The binder covers a patch of β-strands, with the loops and helix beside them, on an actinomycete protein containing a pyridoxamine 5'-phosphate oxidase N-terminal domain. This surface mixes nonpolar side chains with polar and charged ones. All structures and binding outcomes described here are computed rather than measured.

Target sequence: MGRVVGEPRTNAVRVEVDLDGSARPGLRGSGIHGYVGHMDEGAARDRFVTARSARLGTVGEGGVPHLVPIVFAVDGDALAFVVDHKPKRTTDLRRLRNIAGNERVCVLVDHYEDDWTRLWWARADGRALIVEDVGVRELWIDRLAARYGQYRERRPDGPVVVISVERWQGWAYER

Starting binder: MSDDEAEADDKFIAYLARQIAKKLARLANGGDLSPRERRRILRKIYFLAEFLRKYIERRAERRRRRRRR

The predicted pose of the binder on its target:
Amino acid sequence: MGRVVGEPRTNAVRVEVDLDGSARPGLRGSGIHGYVGHMDEGAARDRFVTARSARLGTVGEGGVPHLVPIVFAVDGDALAFVVDHKPKRTTDLRRLRNIAGNERVCVLVDHYEDDWTRLWWARADGRALIVEDVGVRELWIDRLAARYGQYRERRPDGPVVVISVERWQGWAYER
Amino acid sequence: MSDDEAEADDKFIAYLARQIAKKLARLANGGDLSPRERRRILRKIYFLAEFLRKYIERRAERRRRRRRR
Repeated sequence: MGRVVGEPRTNAVRVEVDLDGSARPGLRGSGIHGYVGHMDEGAARDRFVTARSARLGTVGEGGVPHLVPIVFAVDGDALAFVVDHKPKRTTDLRRLRNIAGNERVCVLVDHYEDDWTRLWWARADGRALIVEDVGVRELWIDRLAARYGQYRERRPDGPVVVISVERWQGWAYER
Repeated sequence: MSDDEAEADDKFIAYLARQIAKKLARLANGGDLSPRERRRILRKIYFLAEFLRKYIERRAERRRRRRRR
């Protein structure tokens, strides 16, 4: 494991970051600008259970990042979303192409408000599987329709992407 | 919970198993595969196997919760 660490000459708190970019729990902040926080793996997963939308990150050819919003279903350590099969937009094609070439994905949910003591984020890192089998698609579309009335109203007919989550992470202000 | 949840788990487990079998068959008949291609298929098998393991454990957990009612 590699680590990038600044060497402070003050009593300021440092946030240590792993090579994978994960924030580690830090010491409590010094002064009014330091925000210290942590979220365990179970709490991070729970944030996905209650969240209604997320941001999906995929990696394109040459390492090019791509980020789009999704709605999703959660079942244990799996997340799933469906891709519209109607006239394909560039973003719909990019997600599927990216996943076909590189199954590594991440999904972020977060909360912003001006009271920074109420901020949090949670991230799921995992690998994506594109499912076109009708029976398995219907399984996950049922789970999606349970969460979103729009899918009950107009049932999707495109491929389902199921993400096996390998790591749940998050951060919430402590106290 | 319900027979629907158990049936859903069974369907997904069966699907993952079929995908693993397909990848294994490709390796078995893969005399034309480059070393890079072989490594990619092996990596996908390990990914699918881990996903399958998680879902088998999930199914067992749900069955235990039903018995505790």

The binder has 69 residues, and every residue named with a higher number belongs to the target. From the binder's first helix, A8, F12 and Y15 meet the region around target V136. Its second helix lays F47, L48 and F51 across the strands, while K54, Y55, R58 and R62 make polar contacts around target S164 and D75. Each candidate is made from the template, the best design so far, and compared with it.

The first candidate carries F12→A, at a ring that rests against target V136 and V162. This mutation makes for a far worse predicted binder. No reliable placement on the target emerges, plausibly because alanine's methyl group cannot fill the space the ring leaves.

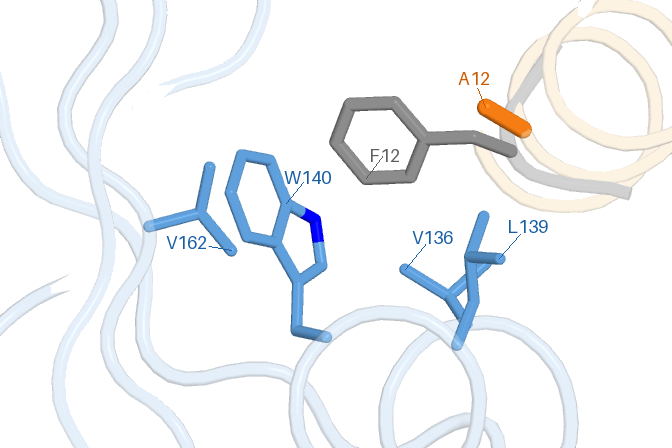
F12→A is shown near target V136 and V162, with the old side chain gray, the new one orange and target residues blue. Each close-up shows one of several predicted models, with close polar atoms joined by dashes; the text goes by what most predictions agree on, which may be fewer bonds.

F51→L replaces a second-helix ring that contacts target A78, L129, V162 and S164. The variant is predicted to bind more tightly and becomes the template. Of those partners, leucine keeps only S164, and binder R62 loses both a salt bridge to D75 and an unfavorable approach to R143. A smaller nonpolar side chain may sit more comfortably on the strands, but the contacts do not clearly explain the gain.

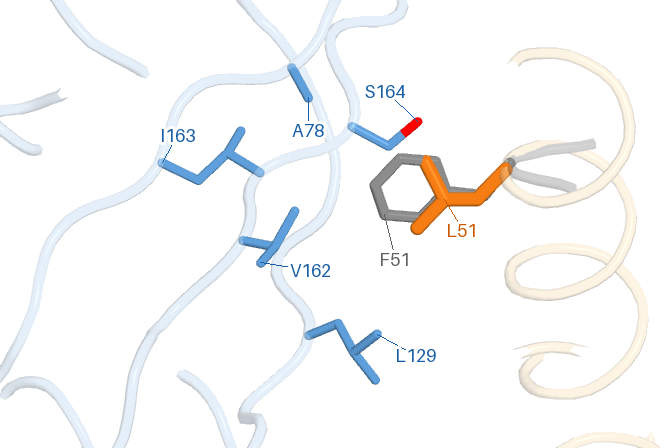
F51→L is shown with target A78, L129, V162 and S164.

The next candidate combines E5→S, E50→D and K54→H. Neither glutamate has a steady partner, whereas K54 lies against target D77 and hydrogen-bonds to S164 and the V165 backbone. Given these mutations, the binder is expected to bind far worse. D50 forms a salt bridge with target R127 and S5 grazes R143, but H54 makes neither hydrogen bond. That loss may contribute, although this candidate cannot separate the three effects.

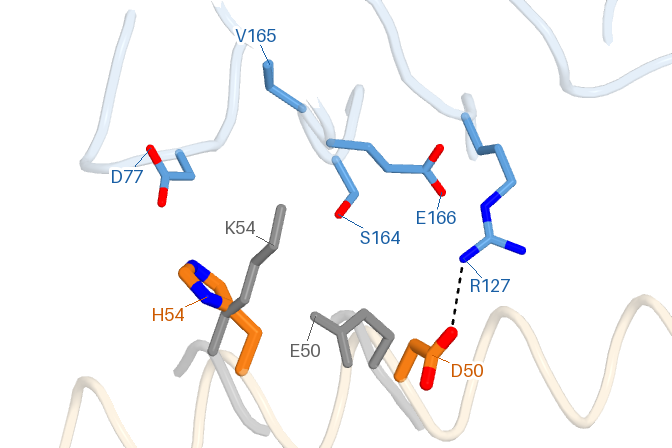
K54→H and E50→D are shown with target D77, R127, S164 and V165.

R18→E, L48→M and L51→E alter an arginine that brushes target D133 and leucines that contact L129 and S164, respectively. On evaluation, predicted binding is weaker than the template's. M48 keeps its contact and E51 hydrogen-bonds to S164, but E18 puts a negative charge beside D133. Repulsion there, or the cost of partly burying E51, may outweigh new salt bridges to target E103 and R127.

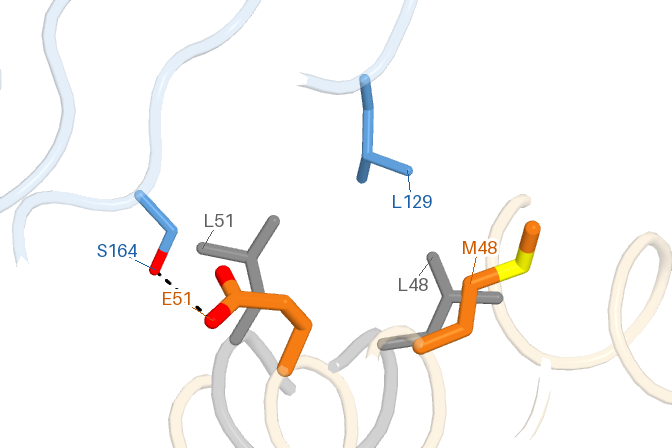
L51→E and L48→M are shown with target L129 and S164.

E5→S and K54→H now appear with Y55→F. E5 has no steady contact, K54 bonds to target S164 and V165, and Y55 bonds to the side chain and backbone of D75. The set is classed as reducing predicted affinity. H54 only skims D77 and S164, and F55, lacking the hydroxyl, only skims A78. The missing hydrogen bonds are a likely cause.

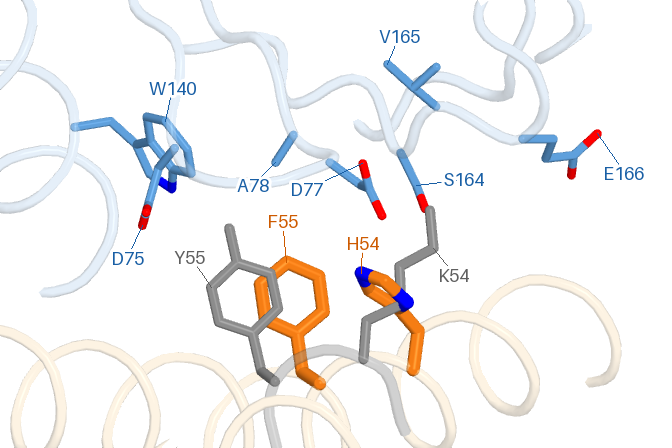
K54→H and Y55→F are shown with target D75, D77, A78 and S164.

Made alone, K54→H isolates the lysine's contacts with target D77, S164 and V165. It yields a worse predicted binder. Histidine retains just a light touch on D77, and binder Y55 loses its bond to the D75 side chain. Lysine's long, flexible chain probably carries a hydrogen-bond donor to places the shorter ring cannot reach.

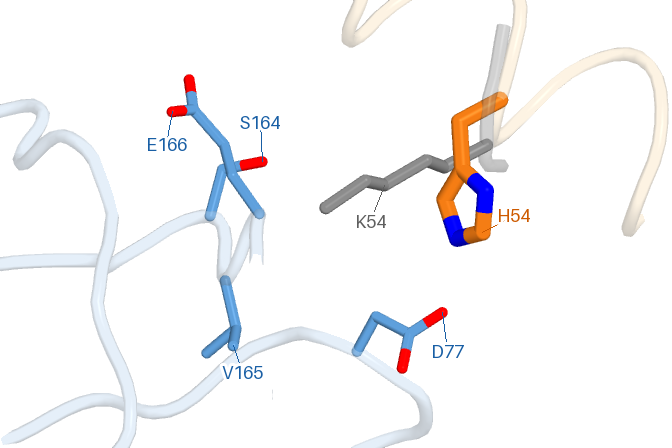
K54→H is shown with target D77, S164 and V165.

F12→L exchanges the ring lying on target V136 for a branched aliphatic group. The modelled complex holds together far less tightly than the template's. Leucine still contacts V136, but binder K54 and Y55 lose hydrogen bonds to V165 and D75. In this template, bulk at position 12 may help seat both helices.

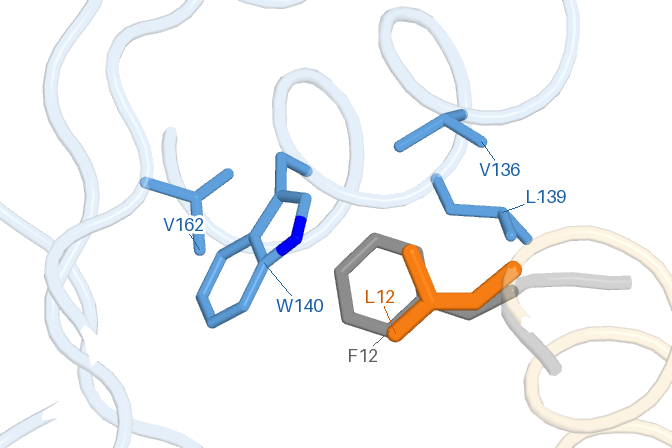
F12→L is shown with target V136, L139, W140 and V162.

L16→M changes a first-helix residue that only just reaches target L129. With it, the binder is expected to bind worse. Methionine finds no steady partner, binder L51 leaves S164, and Y55 loses a bond to D75. The leucine may matter mainly by supporting the residues that form the interface.

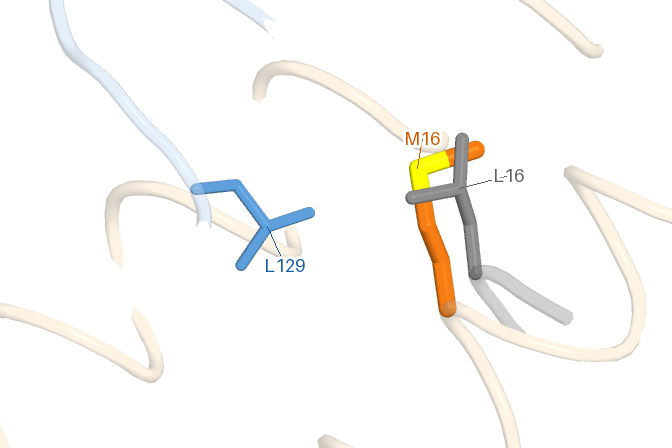
L16→M is shown with target L129.

A8→Y, K44→H and R58→T affect an alanine set against target L139 and two salt bridges, to E103 and D75 respectively. The combination is predicted to reduce affinity greatly, and it gives no dependable bound structure. Crowding by tyrosine and loss of the charge pairs are both plausible causes, but they cannot be told apart.

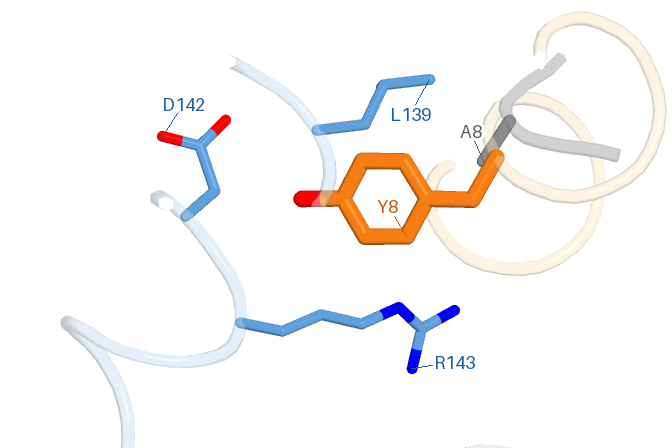
A8→Y is shown with target L139, D142 and R143.

Another candidate joins F12→P, L16→Y and F47→S. F12 contacts target V136, L16 grazes L129, and F47 spreads over R127, A128, L129 and S164. These mutations make for a far worse predicted binder, whose position on the target is uncertain. Proline tends to disrupt helices, tyrosine adds bulk and serine offers little packing surface, so any of them could contribute.

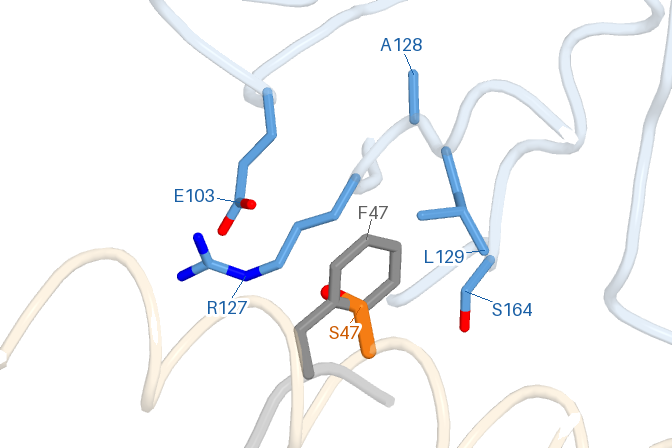
F47→S is shown with target R127, A128, L129 and S164.

Y15→Q, F47→L and L48→M replace the tyrosine on target V131, D133 and V136, along with two residues on the strand bearing L129. The variant is computed to bind much less tightly. Q15 contacts D133, G135 and V136 and bonds to the V136 backbone, but gives up V131. L47 loses S164, M48 keeps L129, and binder A8 leaves L139. Removing two broad rings may cost more than the new polar contacts return.

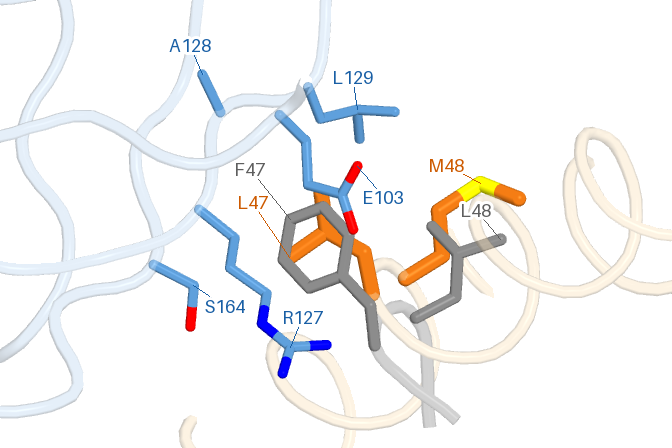
F47→L and L48→M are shown with target R127, A128, L129 and S164.

L51→Q puts an amide where leucine rests on target S164. A binder given this mutation is expected to bind far worse. Glutamine hydrogen-bonds to S164, yet binder F47 loses A128 and S164, and K54 loses its bond to V165. Together with the earlier glutamate candidate, this suggests that position 51 prefers a nonpolar side chain even when a hydrogen bond is available.

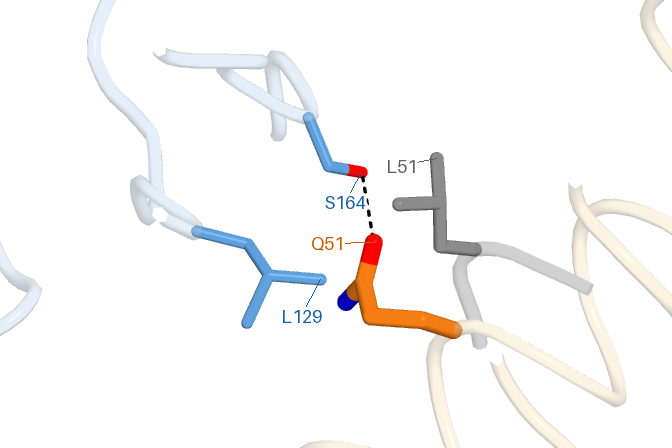
L51→Q is shown with target L129 and S164.

Y15→I changes only the ring covering target V131, D133 and V136. Evaluation predicts weaker binding. The binder shifts, with I15 settling on G135 while A8 and L48 lose their contacts with L139 and L129. A short, β-branched side chain probably cannot span the surface that tyrosine does.

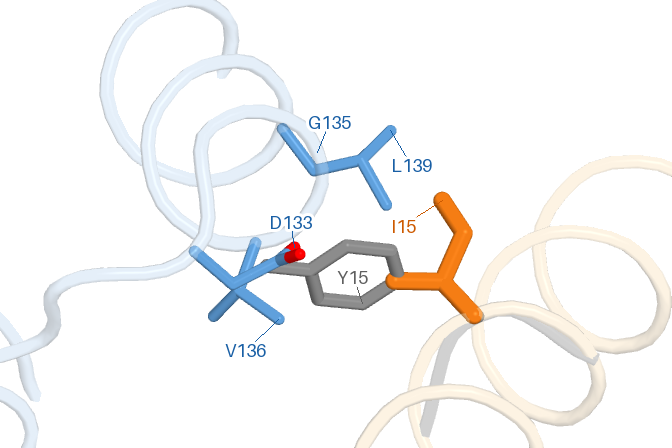
Y15→I is shown with target D133, G135 and V136, with the old binder laid onto the new pose.

Y15→V, K44→I and K54→A alter that same ring, the salt bridge to target E103, and the hydrogen bonds to S164 and V165. The set is classed as sharply lowering predicted affinity. No trustworthy arrangement of the complex results. Single mutations at positions 15 and 54 are already unfavorable, so losses on both helices may add up here.

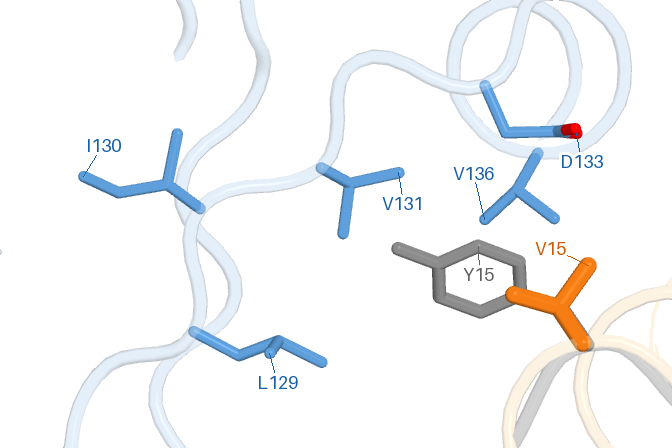
Y15→V is shown with target V131, D133 and V136, with the variant laid onto the template's pose.

A8→S, K11→A and F12→L all fall on the first helix, where A8 contacts target L139, K11 brushes G135 and V136, and F12 rests on V136. The variant is predicted to bind more tightly and becomes the template. A11 now sits against G135 and V136, L12 keeps V136, and S8 lightly touches D75, L139 and R143. Binder R18 gains a salt bridge to D133, and L51 reaches L129. Since F12→L alone fares far worse, one or both companions must change its context. Perhaps the small alanine lets the helix nestle against the target glycine, so that leucine suffices.

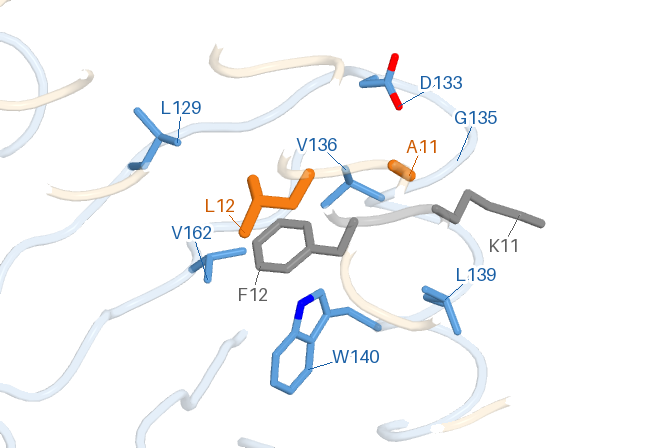
F12→L and K11→A are shown with target G135, V136 and L139.

On this template, E5→S, K54→H and Y55→F are tried again. E5 still lacks a steady partner, K54 and Y55 both lie against target S164, and they hydrogen-bond to the V165 backbone and S164, respectively. The mutations make for a far worse predicted binder, with no reliable bound position. The lysine and tyrosine probably remain important as a pair, although their partners have partly changed.

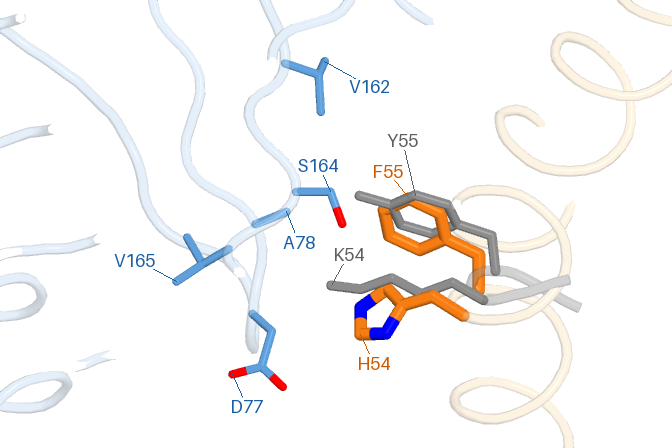
K54→H and Y55→F are shown with target A78, S164 and V165.

The best design carries A8→S, K11→A, F12→L and F51→L, and is predicted to bind far better than the starting binder.

Final binder: MSDDEAESDDALIAYLARQIAKKLARLANGGDLSPRERRRILRKIYFLAELLRKYIERRAERRRRRRRR

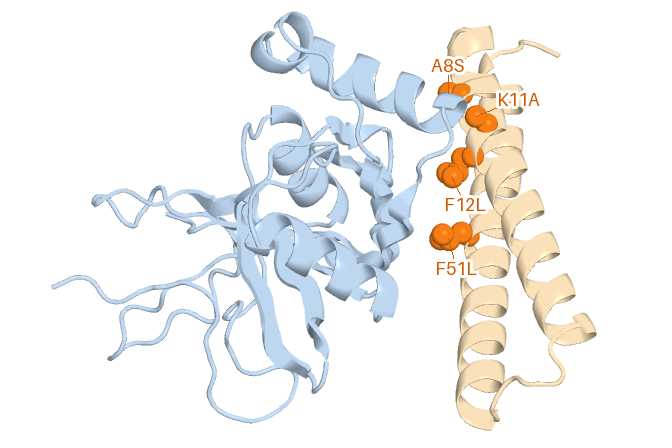
The final complex is shown with the target pale blue, the binder pale orange and the side chains that differ from the start as orange spheres.

On the binder's first helix, the predictions favor tyrosine at 15, over target V131 and D133, and a substantial nonpolar side chain at 12, against V136. Leucine serves there when accompanied by S8 and A11. On the second helix, they favor leucine at 51, near target L129, and keeping phenylalanine at 47, over R127, although that ring is never tested alone.

Around this packing, the favored design has lysine at 54 to reach the target V165 backbone and a hydrogen-bonding tyrosine at 55. Its charges complement the target's, with R18 facing D133, E50 facing R127, and R58 and R62 facing D75. The predictions argue against polar residues at 51, histidine at 54, β-branched residues at 15, methionine at 16, and shrinking position 12 without adjusting its neighbors.